Client: The target is the DNA-directed RNA polymerase subunit omega from Bacillales.

Target sequence: MMLEPSIDSLQKRIKSKYSLVTLSARRARQLSETNQPLVEKSKSHKFVGMALEEIEAGKLYIEN

Starting minibinder: SLSPAEEAAIKMPILQIAILAVIKMPDKYLRKHSEKEMNKVVDNFFKKAKKKFKKGETEEKGLILLFYALVNKARAKKGLAPVPPP

In silico complex, binder last:
Amino acid sequence: MMLEPSIDSLQKRIKSKYSLVTLSARRARQLSETNQPLVEKSKSHKFVGMALEEIEAGKLYIEN
Amino acid sequence: SLSPAEEAAIKMPILQIAILAVIKMPDKYLRKHSEKEMNKVVDNFFKKAKKKFKKGETEEKGLILLFYALVNKARAKKGLAPVPPP
Repeated sequence: MMLEPSIDSLQKRIKSKYSLVTLSARRARQLSETNQPLVEKSKSHKFVGMALEEIEAGKLYIEN
Repeated sequence: SLSPAEEAAIKMPILQIAILAVIKMPDKYLRKHSEKEMNKVVDNFFKKAKKKFKKGETEEKGLILLFYALVNKARAKKGLAPVPPP
């Protein structure tokens, strides 16, 4: 059973590794300030894991 | 060299470390580079971090500093000051 998103599944959402890294970092910073994750019941208190879960769930996207 | 299964197993830790490194960087330091330039930096980070994992050098702080060093190398090519250390 997969407990965390794979990089392959994340890259189905976001093809550029740089964009994946920067979107995740920006979201993780936002989560640390607001503590309002878009994906409920996250296993991790680490905001990086929460951001990656949101990306895999399709709740974040690149505006470009 | 790593098998495909071994490469898959280390990619997520490496990705997470790159994200942690960027969290500590103000956005202004990254906006000076094109997406193409930064994709090269990130690809190079994955390549070098993979080599460190093969050697058992997997300490998070050391790998964050590696990411900073690669960003600072790209910044130096543009005559920009280094990003302050984390």

Consultant: All structures and binding outcomes here are computer predictions, not measurements.

Client: The first mutant changes the binder's lysine 50 to phenylalanine and lysine 73 to glutamate. What happens?

Consultant: The pair is computed to be neutral, so the starting sequence remains the working design. These positions, in helices 3 and 4, have no lasting contact with the target before or after.

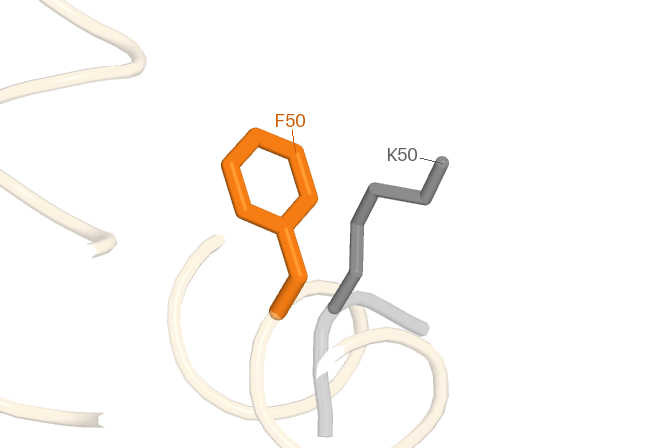
Lysine 50 to phenylalanine, with the old side chain gray and the new one orange; target residues, blue in close-ups, are too distant to appear here. Only one of the repeated predictions is pictured each time, with dashes for its possible hydrogen bonds; the discussion ignores those that don't recur across predictions.

Client: What about leucine 15 to alanine with isoleucine 23 to methionine?

Consultant: This also computes as neutral, and neither is kept. In helix 1, Ala15 trades the target's Leu20 and Leu52 for Ile7. Met23 keeps target Ala25 and the backbone hydrogen bond to Arg29, but leans on Ala28 in place of Arg29. New contacts, including a salt bridge from binder Lys11 to target Asp8, may offset the losses.

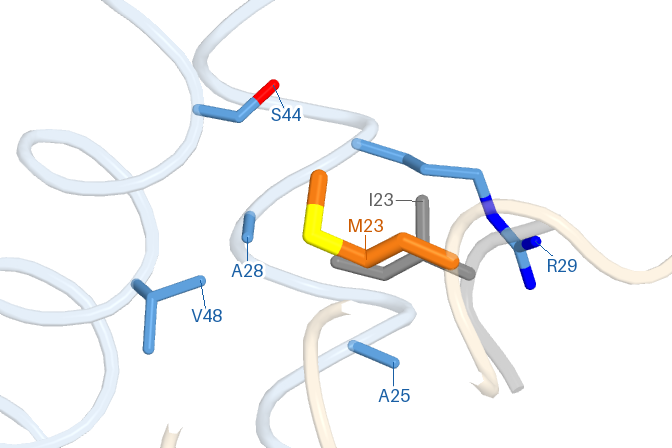
Isoleucine 23 to methionine, near target Ala25, Ala28 and Arg29.

Client: And methionine 25 to isoleucine with alanine 49 to glycine?

Consultant: Together they are computed to be strongly favorable, and both enter the working design. The contacts don't explain it: loop residue 25 only grazes target Arg29 either way, and residue 49 in helix 3 has no stable target partner.

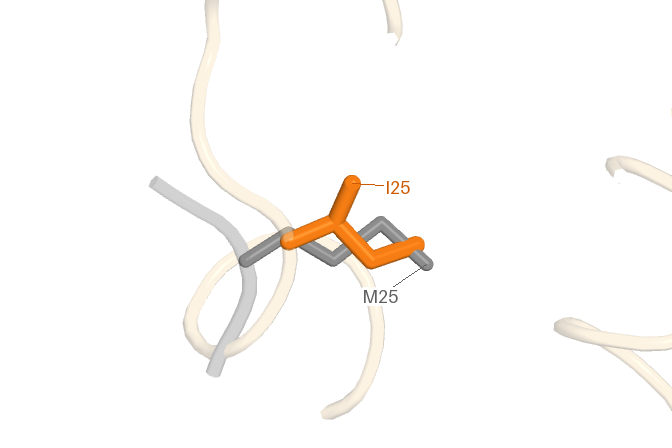
Methionine 25 to isoleucine, with no target residue near enough to draw.

Client: How about valine 22 to leucine and isoleucine 23 to alanine?

Consultant: That mutant is computed to be unfavorable and is dropped. Leu22 keeps target Val21 but shifts from Ala25 to Tyr18 and Thr22, while Ala23 retains only Ala25. Both lose their backbone hydrogen bonds to target Arg29, which may loosen this end of helix 1.

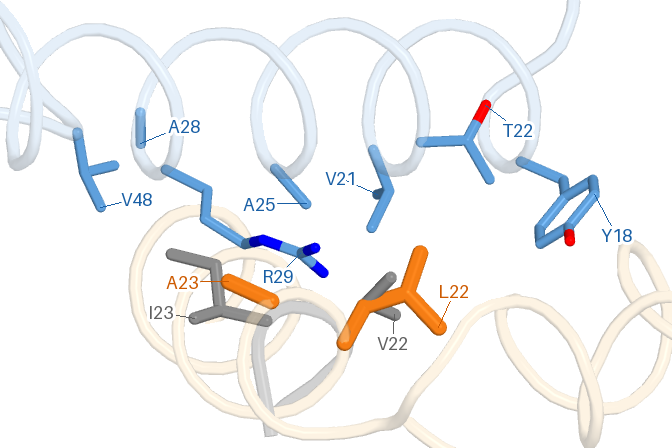
Valine 22 to leucine and isoleucine 23 to alanine, with target Tyr18, Val21, Thr22, Ala25 and Arg29.

Client: Isoleucine 19 to tryptophan, plus methionine 38 to isoleucine?

Consultant: The computed effect is strongly unfavorable, and the binder cannot be placed reliably. In the working design, Ile19 nestles among target Val21, Ser24, Ala25, Val48 and Leu52, and Met38 lies against Tyr18. Tryptophan may be too bulky for that pocket, though either change could be responsible.

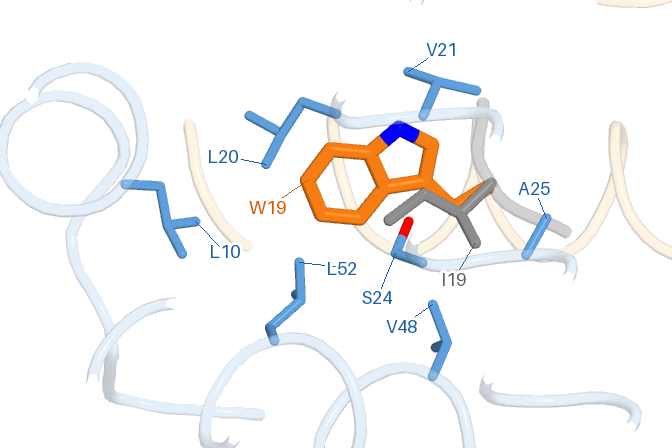
Isoleucine 19 to tryptophan, among target Val21, Ser24, Ala25, Val48 and Leu52.

Client: What do valine 42 to tryptophan and aspartate 43 to glutamate do?

Consultant: They are computed to be unfavorable, so neither stays. On helix 3, Trp42 adds target Val21 to Lys17 and Tyr18, and Glu43 preserves the salt bridge to Lys17. However, binder Glu35 loses its hydrogen bond to target Ser19, and binder Leu20 leaves Ser44 and His45. The large ring may nudge the binder out of position.

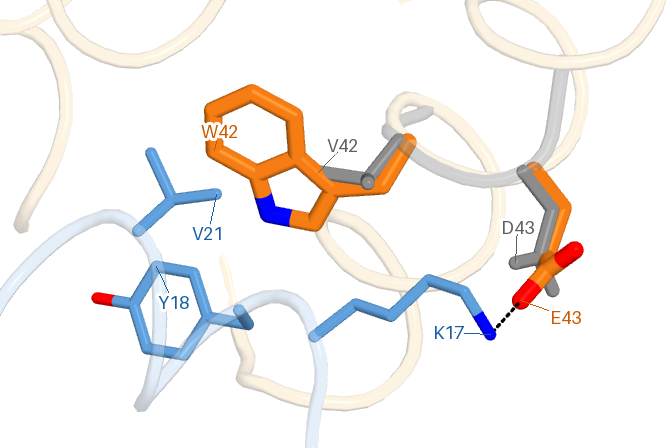
Valine 42 to tryptophan and aspartate 43 to glutamate, beside target Lys17, Tyr18 and Val21.

Client: And methionine 12 to leucine?

Consultant: It is computed to be favorable and joins the working design. Met12 in helix 1 touches target Ser6, whereas Leu12 lies along Met2, Leu3, Glu4 and Pro5. A compact, branched hydrophobic side chain seems to give that N-terminal loop a better surface to settle against.

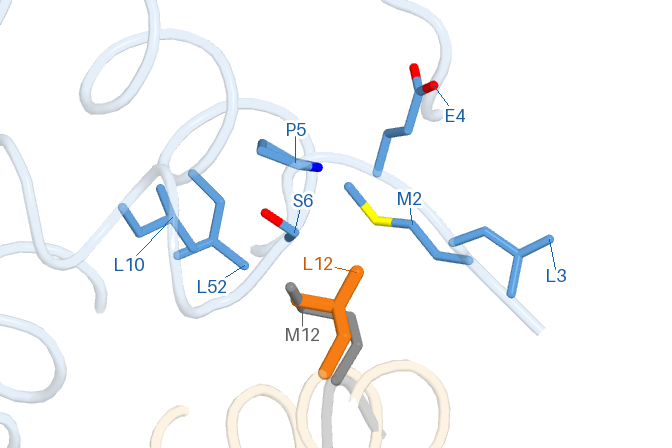
Methionine 12 to leucine, with target Met2 through Ser6.

Client: What about alanine 18 to leucine with aspartate 43 to glycine?

Consultant: The computed result is neutral, and the working design stands. Leu18 meets target Val21 more fully than alanine does, while Gly43 gives up the salt bridge to Lys17. The effects may cancel, or both may be small.

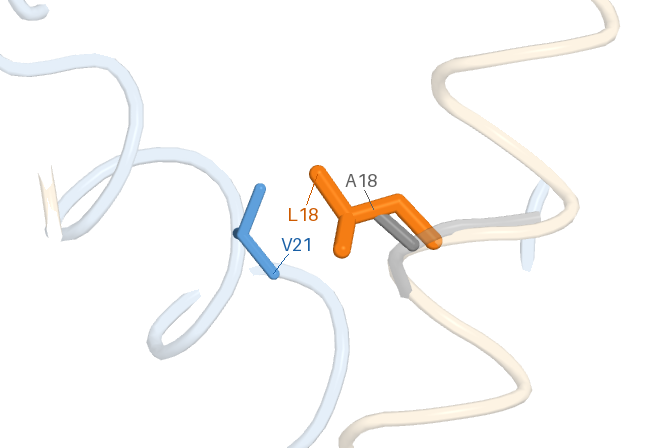
Alanine 18 to leucine, next to target Val21.

Client: Leucine 12 to phenylalanine and glutamine 16 to leucine?

Consultant: This pair is computed to be strongly unfavorable. Phe12 reaches target Leu52 but holds only Leu3 of the N-terminal loop, and Leu16 keeps Val48 while losing Met2. A poorer grip on that loop is a plausible cause, though the changes cannot be separated.

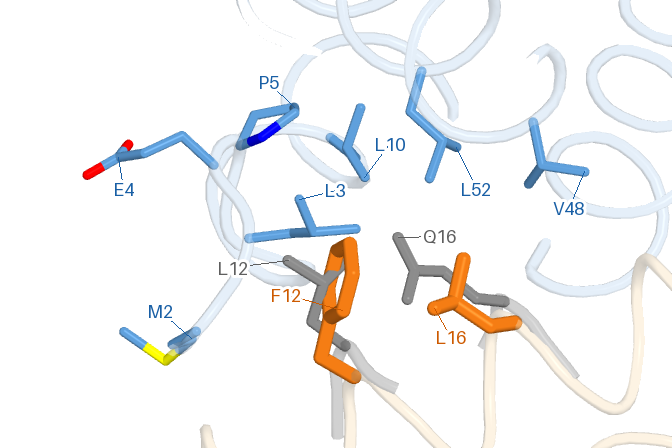
Leucine 12 to phenylalanine and glutamine 16 to leucine, with target Met2 through Pro5, Val48 and Leu52.

Client: How do isoleucine 23 to tyrosine and methionine 38 to tyrosine fare?

Consultant: They compute as strongly unfavorable. Tyr23 keeps isoleucine's partners and adds target Ala28, and Tyr38 still meets target Tyr18. Elsewhere, binder Leu12 loses Met2 and Val22 loses its backbone hydrogen bond to Arg29, so fitting the rings in may disturb the wider interface.

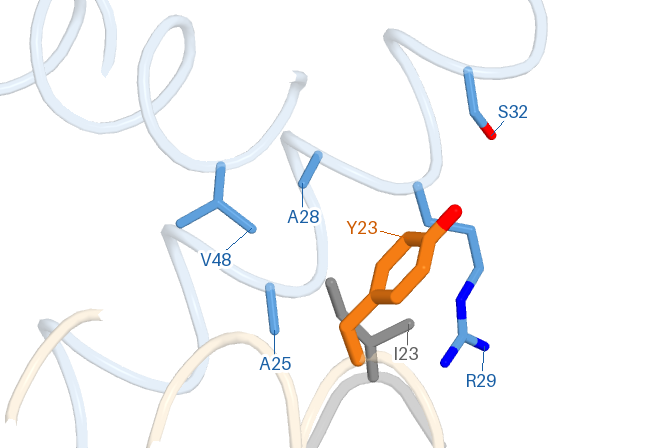
Isoleucine 23 to tyrosine, near target Ala25, Ala28 and Arg29.

Client: And leucine 15 to lysine?

Consultant: That change is computed to be strongly unfavorable, leaving no dependable binding arrangement. Leu15 sits against the target's Ile7, Leu20 and Leu52. Lysine would probably bury a charge in this hydrophobic patch, giving up water with no partner in return.

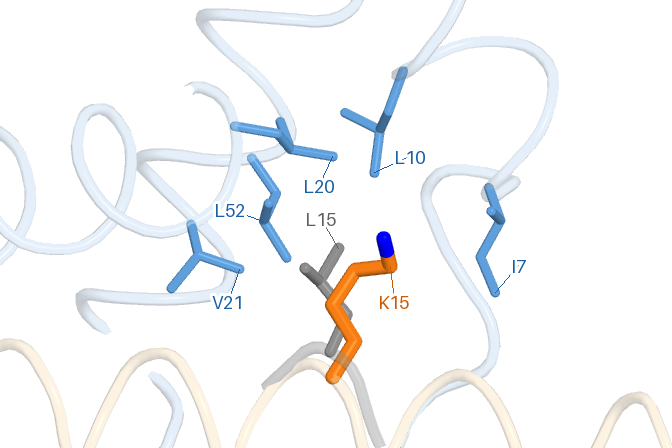
Leucine 15 to lysine, among target Ile7, Leu20 and Leu52.

Client: What about proline 13 to alanine with tyrosine 68 to phenylalanine?

Consultant: The mutant is computed to be favorable, and both changes carry forward. Contacts offer no explanation: Ala13 loses proline's contact with target Met1, and residue 68 in helix 4 has no regular target partner. Removing a proline may steady helix 1, but neither change is tested alone.

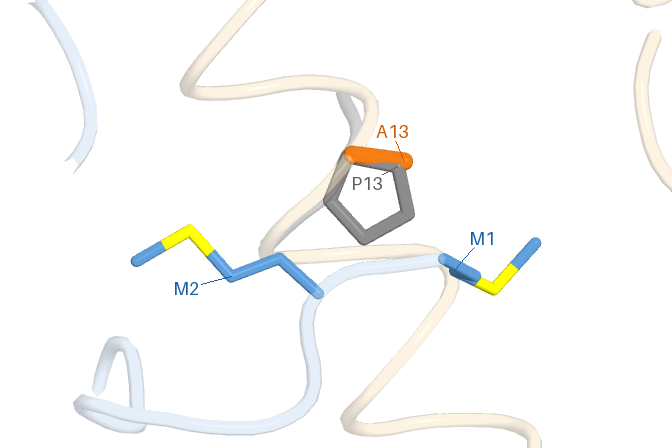
Proline 13 to alanine, with target Met1 and Met2.

Client: Isoleucine 23 to alanine, this time with leucine 30 to glycine?

Consultant: The computed outcome is strongly unfavorable. Ala23 keeps target Ala25 and the backbone hydrogen bond to Arg29, but no longer rests against that arginine. Gly30 loses a faint contact with target Tyr18, and binder Lys11 and Leu20 lose contacts too. Glycine may also destabilize helix 2, so the cost could come from either site.

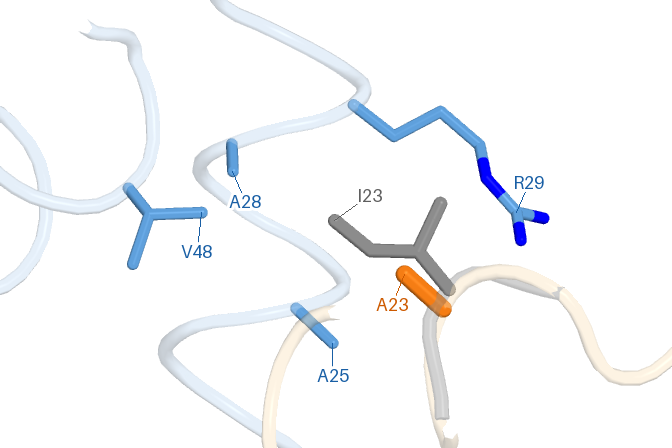
Isoleucine 23 to alanine, near target Ala25, Ala28 and Arg29.

Client: What does valine 42 to aspartate do?

Consultant: It is computed to be strongly unfavorable, and no credible complex emerges. Val42 lies against target Lys17 and Tyr18. An acid might seem suited to a lysine neighbor, but this site apparently needs a nonpolar partner for the lysine's carbon chain and the tyrosine ring.

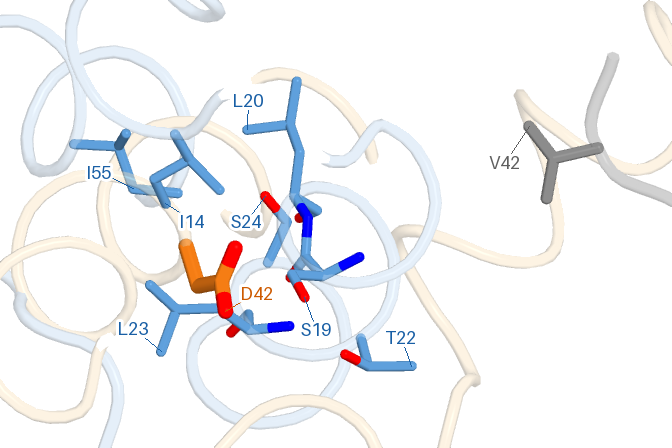
Valine 42 to aspartate, overlaid on the working design's pose, with target Ser19, Leu20, Thr22 and Leu23.

Client: And isoleucine 19 to arginine with isoleucine 23 to valine?

Consultant: These compute as strongly unfavorable, with the binder's placement uncertain. The likelier cause is a long, charged arginine in the largely hydrophobic pocket around target Val21, Val48 and Leu52, although Val23 may contribute.

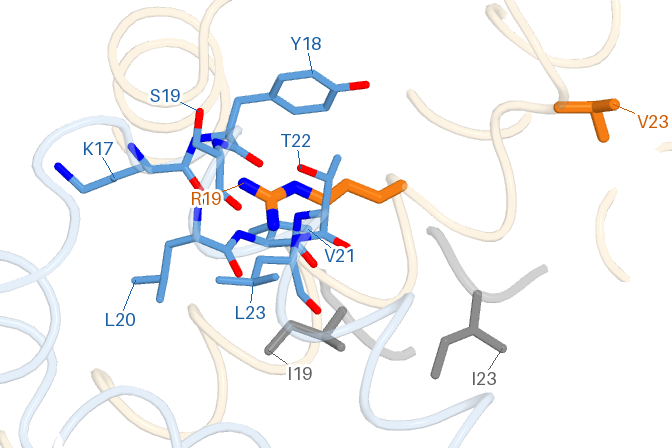
Isoleucine 19 to arginine and isoleucine 23 to valine, overlaid on the working design's pose, with target Lys17 through Leu23.

Client: How about glutamine 16 to methionine?

Consultant: This change is computed to be strongly unfavorable. Met16 keeps target Met2 and Val48 and adds His45, so its own contacts don't explain the result. Farther off, binder Asn39 loses a hydrogen bond to the backbone of target Lys17 and Ile23 eases off Arg29, though Asp43 gains a salt bridge to Lys17. Both hydrophobic replacements at position 16 appear in unfavorable mutants, suggesting that glutamine's polar tip matters.

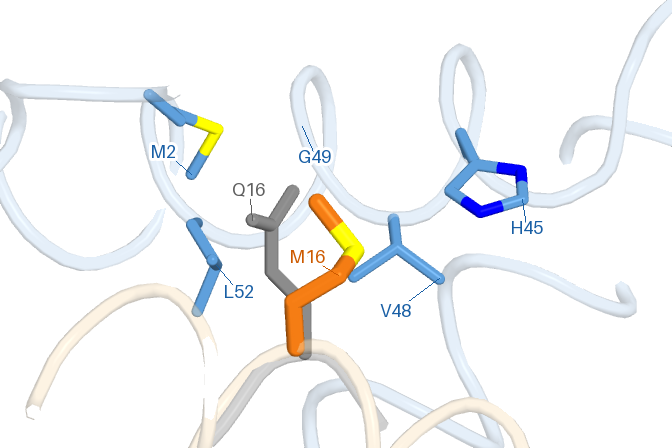
Glutamine 16 to methionine, with target Met2, His45 and Val48.

Client: Valine 42 to leucine?

Consultant: It is computed to be neutral, so valine stays. Leu42 holds target Lys17 and Tyr18 and adds Val21, while binder Ala18 loses Val21 and Ile23 no longer leans on Arg29. The site seems to tolerate a slightly larger aliphatic side chain.

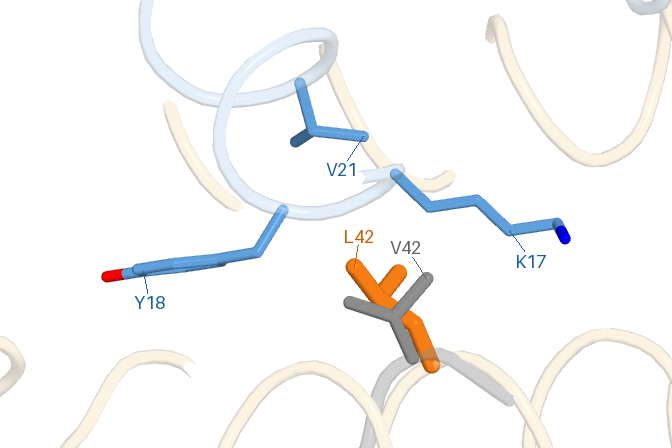
Valine 42 to leucine, beside target Lys17, Tyr18 and Val21.

Client: What about leucine 30 to lysine with glutamate 60 to leucine?

Consultant: The pair is computed to be unfavorable and is set aside. Lys30 brings a positive charge near target Arg29. In helix 4, Glu60 hydrogen-bonds to target His45, which Leu60 merely brushes. Repulsion, the lost bond or both could account for it.

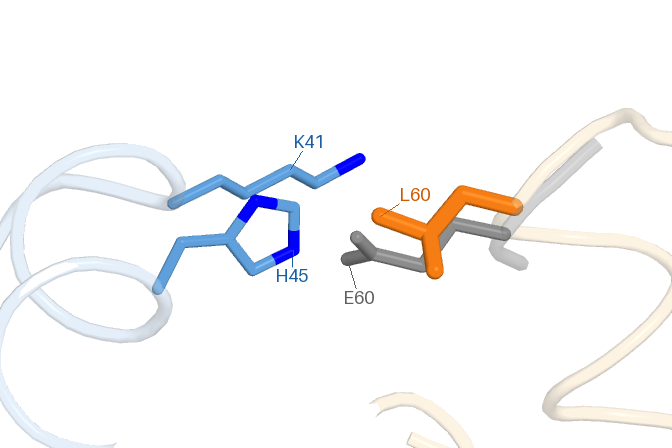
Glutamate 60 to leucine, with target Lys41 and His45.

Client: Which design is best overall?

Consultant: The working design, which is computed to be strongly favorable relative to the start. It carries methionine 12 to leucine, proline 13 to alanine, methionine 25 to isoleucine, alanine 49 to glycine and tyrosine 68 to phenylalanine.

Final sequence: SLSPAEEAAIKLAILQIAILAVIKIPDKYLRKHSEKEMNKVVDNFFKKGKKKFKKGETEEKGLILLFFALVNKARAKKGLAPVPPP

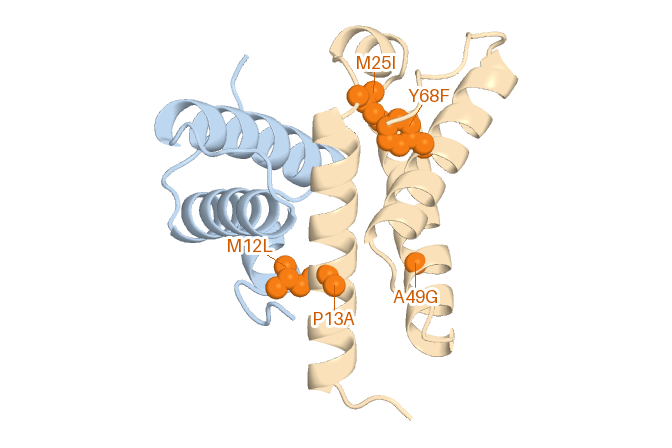
The final complex, with the target pale blue, the binder pale orange and the changed side chains as orange spheres.

Client: So what does this target want from a binder?

Consultant: The predictions favor medium-sized aliphatic side chains along helix 1: Leu12 against the target's N-terminal loop, Leu15 and Ile19 on the hydrophobic surface around target Leu20, Val21, Val48 and Leu52, and Val22 and Ile23 toward Ala25 and Arg29. On helix 3, they favor valine or leucine at position 42, facing target Lys17 and Tyr18.

The favored design also keeps polar residues: Gln16, Glu35 and Asn39, the latter two hydrogen-bonding to the target's Ser16 to Ser19 stretch, and Glu60 bonding to His45. Positions with little target contact can matter too, although those gains come from paired changes.

The predictions argue against charge at binder positions 15 and 42, and probably 19, and against methionine at 16. With less certainty, because other changes accompany them, they disfavor aromatic rings at 12, 19, 23 and 42, and alanine at 23. Extra contact alone does not ensure better predicted binding.